Side-chain substitutions in a minibinder against Neisseria beta-phosphoglucomutase

The target was beta-phosphoglucomutase from Neisseria, possibly a single domain of it.

Target sequence: MPLLETLKANGKKIALASASKNGPFLLERMGLTHFFDTVADPAAVAHSKPAPDIFLAAAEGVGADIRRCIGIEDAAAGVAAIKASGALPIGVGKAEDLGSDIPLVSGTAELTYAYLQNVWAQSGR

Starting binder sequence: MNEFVIIISLFIVMQFLQDFAAERISSGDESEDLEAFKNLLKEIKKNLKDFLEENGGERSEEYNKYEKKLADQFVDAYQRLKKQ

A model of the two together, with the target as the first chain:
Amino acid sequence: MPLLETLKANGKKIALASASKNGPFLLERMGLTHFFDTVADPAAVAHSKPAPDIFLAAAEGVGADIRRCIGIEDAAAGVAAIKASGALPIGVGKAEDLGSDIPLVSGTAELTYAYLQNVWAQSGR
Amino acid sequence: MNEFVIIISLFIVMQFLQDFAAERISSGDESEDLEAFKNLLKEIKKNLKDFLEENGGERSEEYNKYEKKLADQFVDAYQRLKKQ
């Protein structure tokens, strides 16, 4: 999990935004709970993806302005939720599935810390 | 100025684990466990999508239980690889 390690080593906060009620359990099983500053609770939000609710809850959970957040998704409904929230979207997948109006990578190997820094710098945020 | 928060979904986390295992295969590590793990997330996503569609798109208690079972299988496979 090089990206998660690098993010924490650089003082970055990380949140989980998932429709799954099993998120905390699975993070614990994977030994990844310690990377996550918060796990947004899908039961506590009014509307699921493509509504922005879960991403807004994630930002609130770390005390961050949503405009200072990068959202990373591999599903069209998730990308729509990020866009609606005001966070900076990055998609993992094809433009035909996720749109051509956002940064895209073909796989998580391309989601390096340097890549995230470059996307953020180019965003002007 | 360069400060940002990362918000990711659970499937993105699982995809990271799968891509890590795939990297080991491409570097010459050809364990049978790596080959099985490489395909597991794709099958899990398909099965969960099919389950949702057959049940009107609702994340019922039955869905959450099924999801947990399948995702737990994914984690078990990953944990075996992590110990190698």

All structures and binding effects described here were predicted by computation, not measured.

In the first trial, p.Phe11Thr + p.Glu67Gln was predicted to hinder binding relative to the template, the best design so far. Binder Thr11 gained a hydrogen bond to target Asp74, but binder Lys45 lost its salt bridge to that residue. Gln67 did not keep the glutamate's hydrogen bonds to target Ser20 and Asn22, perhaps because a neutral amide is a weaker acceptor than a carboxylate.

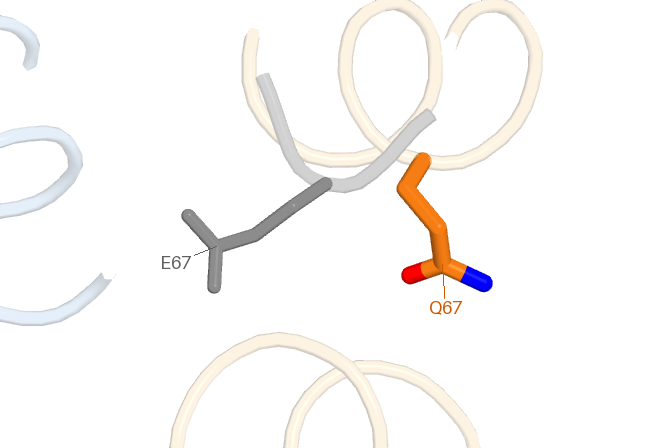
Binder p.Glu67Gln, with the old side chain (gray) overlaid on the new pose (orange); target residues, blue in close-ups, are too distant to appear. These views use one predicted model apiece and draw its polar contacts as dashes; only those that persist from model to model count as bonds in the text.

The p.Lys68Arg + p.Tyr78Asp variant was a worse predicted binder than the template. Arg68 still lay against target Asn22 and Phe25 and added a hydrogen bond to Asn22. Neither residue at binder position 78 held a steady target contact, so these local contacts did not explain the decline.

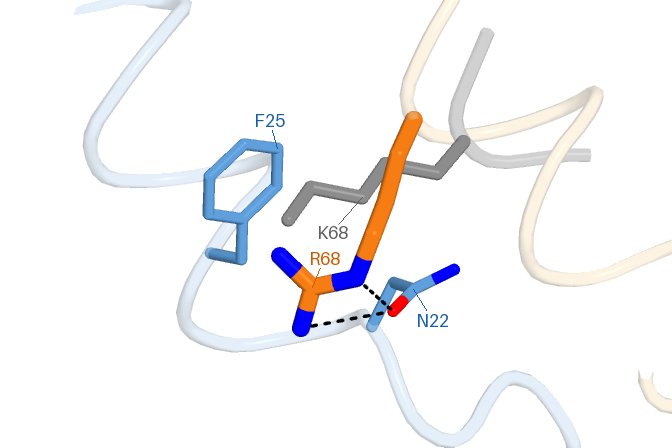
Binder p.Lys68Arg with target Asn22 and Phe25.

The pair p.Ile8Phe + p.Lys68Val was expected to leave binding about the same. In the binder's strand, Phe8 kept the backbone hydrogen bonds to target Ala15 and Ala17 and the contacts with Phe36 and Ile72, while also reaching Leu4, Leu7 and Ile14. Val68 met target Asn22 and Phe25 as lysine had, suggesting that this contact needed no positive charge.

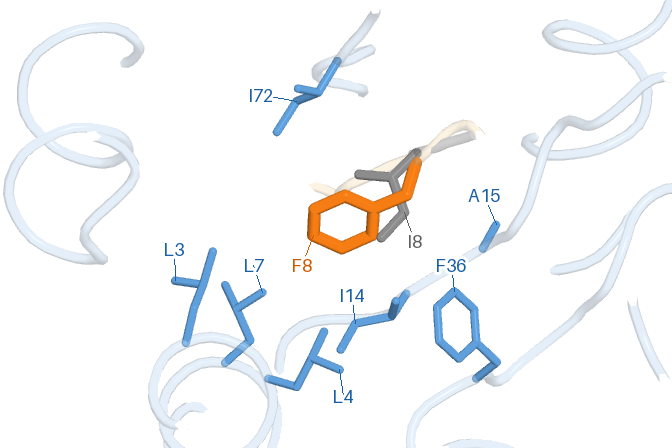
Binder p.Ile8Phe among target Leu4, Leu7, Ile14, Phe36 and Ile72.

The mutation p.Met1Ser was classed as affinity-enhancing by prediction and entered the template. The binder's first residue lost its backbone hydrogen bond to target Trp120 and had no steady contact in this model. In the binder's first helix, however, Gln15 gained a hydrogen bond to target Asp74, and Ile12 and Asp19 settled against target Thr108. Any benefit may therefore have been indirect.

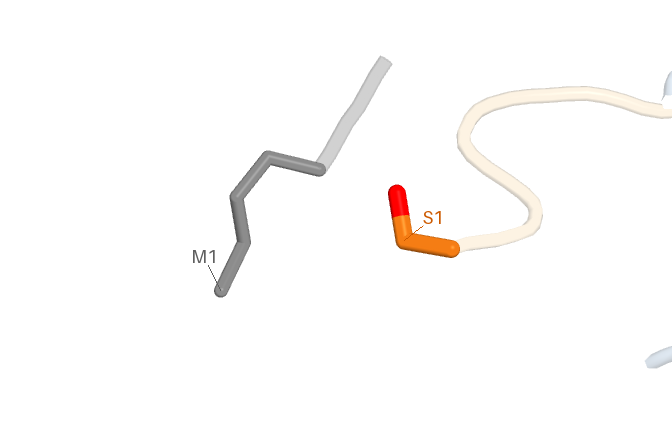
Binder p.Met1Ser, with the old binder overlaid on the new pose and no target residue near enough to draw.

With p.Ile7Leu, predicted binding was comparable to the template's. Binder Leu7 gave up contact with target Ala15 and Ala17 but kept Phe55, Ala58, Ala59 and Cys69, along with the backbone hydrogen bonds to Ile70 and Ile72. This nonpolar pocket apparently tolerated a change in branching.

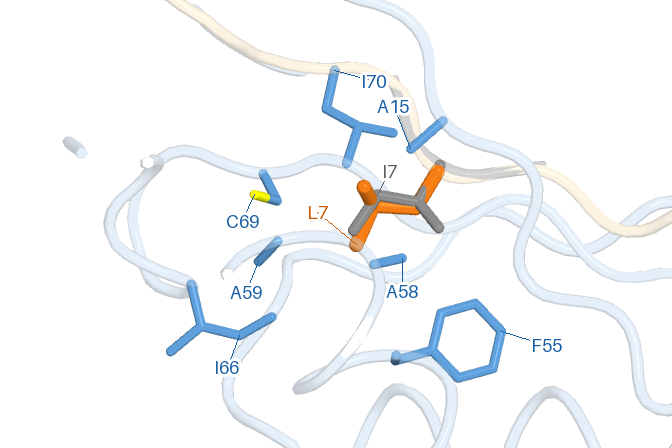
Binder p.Ile7Leu among target Ala15, Phe55, Ala58, Ala59 and Cys69.

The effect of p.Val13Phe was to reduce predicted binding. In the binder's first helix, valine had rested against target Met30 and Phe36; the ring left Met30 and reached Leu4, Leu27 and Leu32. Binder Leu10 and Ala71 both lost target Leu26, suggesting that the added bulk disturbed the fit of neighbouring helices.

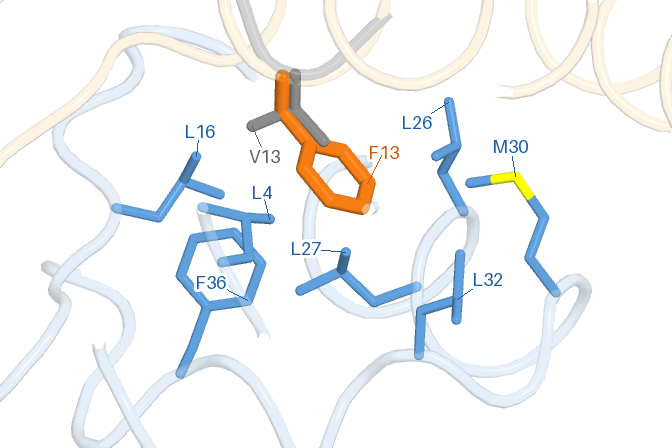
Binder p.Val13Phe among target Leu4, Leu27, Met30, Leu32 and Phe36.

For this binder, p.Asn64Phe + p.Asp72Ser, both in the third helix, was predicted to be binding-neutral. Phe64 retained contact with target Lys21 and the backbone hydrogen bond to Asn22, and added contact with Ser20. Ser72 gave up the aspartate's salt bridge to target Arg29 and only grazed Phe25. That bridge was either dispensable or compensated for.

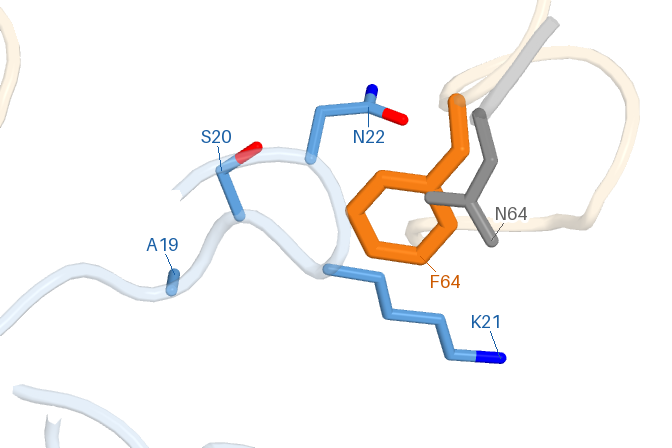
Binder p.Asn64Phe beside target Ser20, Lys21 and Asn22.

The p.Ile8Met + p.Glu67Leu variant was modelled as a far worse binder than the template. Met8 kept its backbone bonds and target Phe36, but exchanged target Ile72 for Leu4. Leu67, whose side chain cannot hydrogen-bond, lost target Ser20 and Asn22. Either mutation could have been responsible, although position 8 had accepted phenylalanine, which preserved the Ile72 contact.

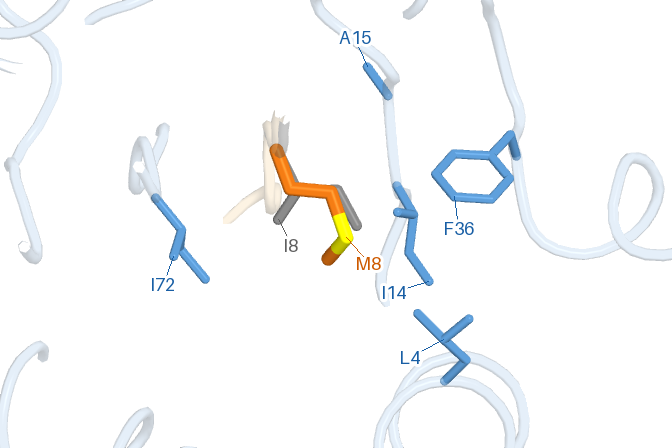
Binder p.Ile8Met with target Leu4, Phe36 and Ile72.

The combination p.Glu67Lys + p.Ala71Tyr was expected to weaken binding. Lys67 reversed the charge, lost the hydrogen bonds to target Ser20 and Asn22, and merely brushed Ala19. Tyr71 met target Leu26 as alanine had. The recurring loss at binder position 67 pointed to a need for the carboxylate, though that position was never changed alone.

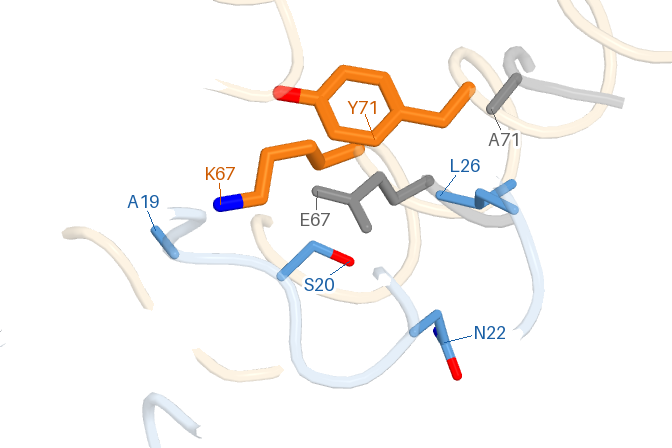
Binder p.Glu67Lys + p.Ala71Tyr with target Ala19, Ser20, Asn22 and Leu26.

The predicted annotation for p.Ile12Phe + p.Phe20Trp, both in the first helix, was affinity-reducing. Phe12 kept target Ile72 and Val92 and reached Leu111, but lost Glu73, Asp74 and Thr108; binder Gln15 also lost its hydrogen bond to Asp74. Trp20 lay against target Pro2 instead of Met1. One or both larger side chains may have unsettled the helix.

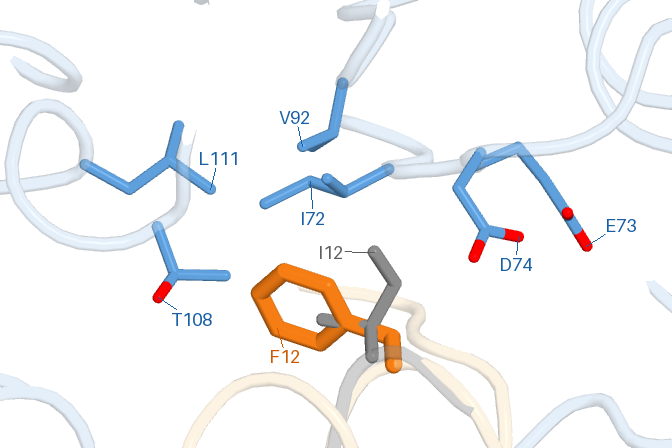
Binder p.Ile12Phe among target Ile72, Glu73, Asp74, Val92, Thr108 and Leu111.

When p.Ser9Asn + p.Leu17Val was introduced, binding was judged likely to remain comparable. In the loop after the binder's strand, Asn9 hydrogen-bonded to target Glu73 and Asp74, which serine had only skimmed. The shorter Val17 kept target Met1 but lost Met30. A polar gain may have balanced a nonpolar loss.

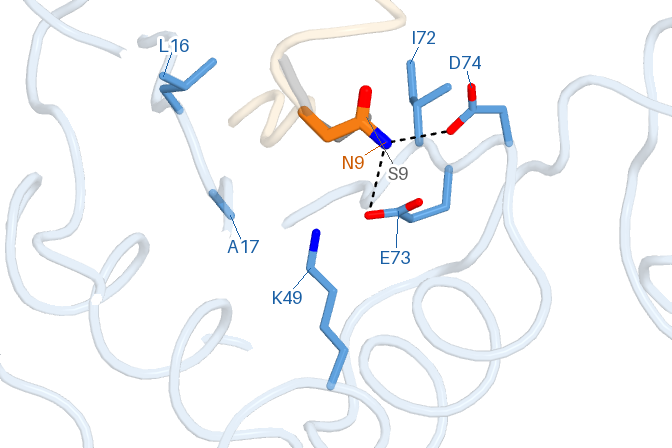
Binder p.Ser9Asn near target Lys49, Glu73 and Asp74.

What p.Ile6Gln + p.Ala71Thr did was sharply reduce predicted binding. Gln6 kept the backbone bonds to target Lys13 and Ala15 and still met Leu7, Ile70 and Leu116, while Thr71 still met target Leu26. The partners were thus unchanged, but both mutations put polar groups against nonpolar surfaces. Burying the amide without a hydrogen-bonding partner was a plausible cost.

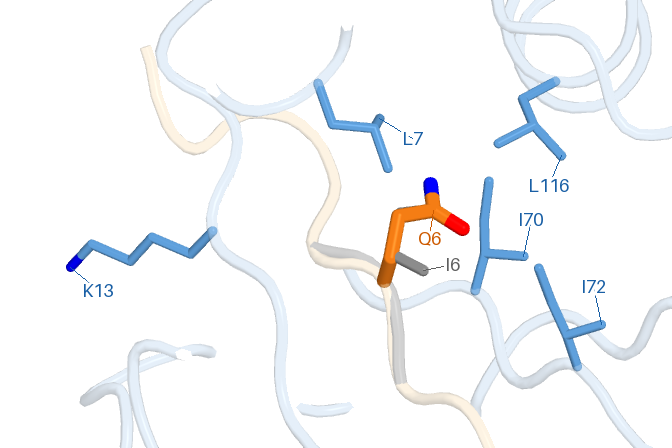
Binder p.Ile6Gln among target Leu7, Lys13, Ile70 and Leu116.

For this binder, p.Ile7Met was computed to be binding-neutral. Met7 traded target Ala15 and Ala17 for Ile66 and Gly71, keeping the other pocket contacts and the backbone bonds. As with leucine, nonpolar character seemed to matter more than exact shape.

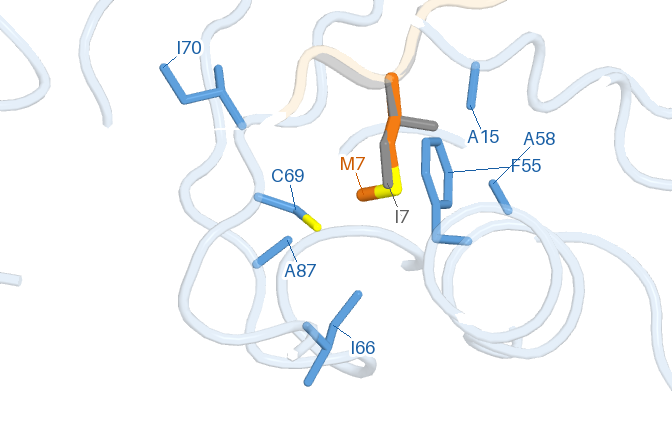
Binder p.Ile7Met among target Ala15, Phe55, Ala58, Ile66 and Cys69.

The p.Ala71Leu + p.Asp72Ser variant was a better predicted binder than the template and replaced it. Leu71 touched target Leu26 only lightly, unlike alanine, and Ser72 gave up the salt bridge to target Arg29. The gains lay elsewhere: binder Leu10 met target Gly23, Met14 met target Leu26, and Tyr78 met target Met30. The helices may have settled into a better fit, but neither mutation was tested alone.

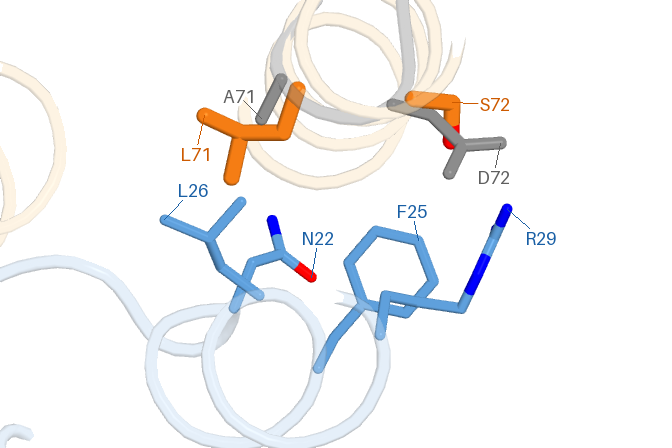
Binder p.Ala71Leu + p.Asp72Ser with target Asn22, Phe25, Leu26 and Arg29.

On this new template, p.Asn2Met + p.Asp19His was expected to leave binding essentially as it was. Met2 lay against target Trp120 and formed a backbone hydrogen bond to Lys12, both of which asparagine had scarcely contacted. His19 stayed against target Ala109 but lost the aspartate's hydrogen bonds to Thr108 and the Ala109 backbone. These changes may have cancelled.

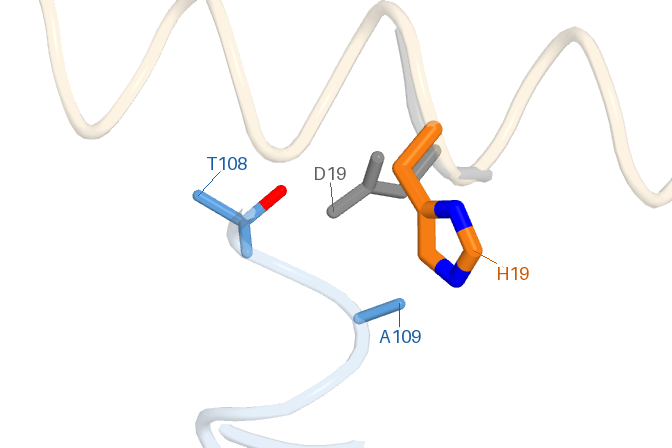
Binder p.Asp19His beside target Thr108 and Ala109.

The pair p.Ile7Met + p.Asn64Phe was classed as affinity-neutral by prediction. Met7 again exchanged target Ala15 and Ala17 for Ile66 and Gly71. Phe64 added contact with target Ser20 and Lys21 and kept the hydrogen bond to Asn22, which came from the binder's backbone and so presumably needed no particular side chain.

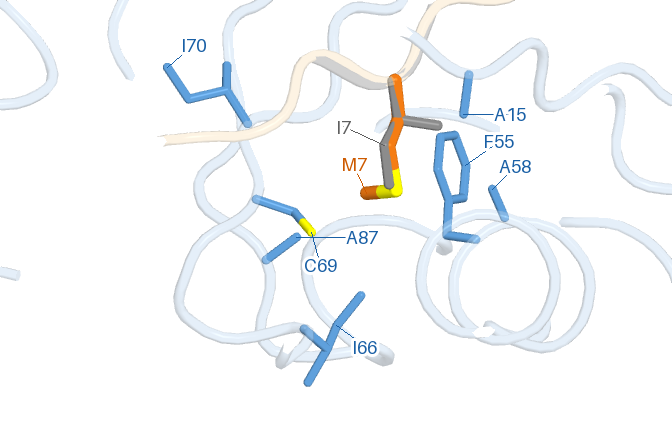
Binder p.Ile7Met near target Phe55, Ala58, Ile66 and Cys69.

With p.Ile7Met alone on this template, predicted binding was again comparable. Methionine made the same exchange of contacts and preserved the backbone bonds to target Ile70 and Ile72. The pocket's apparent tolerance had thus survived the changes to the binder's third helix.

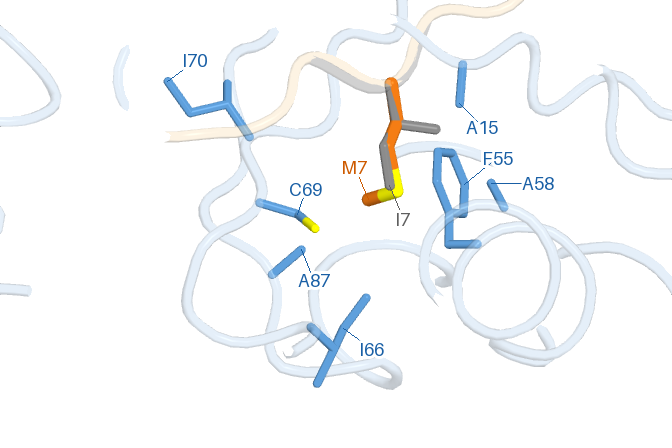
Binder p.Ile7Met with target Ala15, Phe55, Ile66 and Ile70.

The best design overall carried p.Met1Ser + p.Ala71Leu + p.Asp72Ser. It had a confidently modelled interface and was predicted to bind far better than the starting design.

Final binder sequence: SNEFVIIISLFIVMQFLQDFAAERISSGDESEDLEAFKNLLKEIKKNLKDFLEENGGERSEEYNKYEKKLLSQFVDAYQRLKKQ

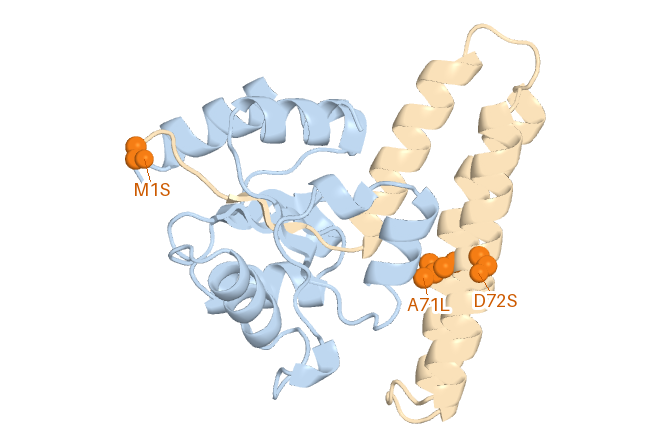
The final complex, with the target pale blue, the binder pale orange, and side chains that differ from the start as orange spheres.

Taken together, the predictions favored a nonpolar binder strand, at positions 5 to 8, whose backbone paired with target Lys13 to Ala17 on one side and Arg68 to Ile72 on the other. Position 7 accepted isoleucine, leucine or methionine, and position 8 isoleucine or phenylalanine. In the first helix, they favored a small nonpolar residue at 13 and, less certainly, isoleucine at 12 against target Ile72 and Val92. In the third helix, they favored glutamate at 67 for target Ser20 and Asn22, and leucine at 71 together with serine at 72, while positions 64 and 68 were permissive. Binder Gln15 and Lys45 supplied polar partners for target Asp74, and binder Asp76 for target Arg29. At the amino terminus, serine was preferred to methionine.

The clearest change to avoid was phenylalanine at binder position 13. The predictions also disfavored replacing Glu67 or introducing glutamine at 6, methionine at 8, or larger aromatics at 12 and 20, although that evidence came only from paired mutations. Added contacts alone were no guarantee of better predicted binding.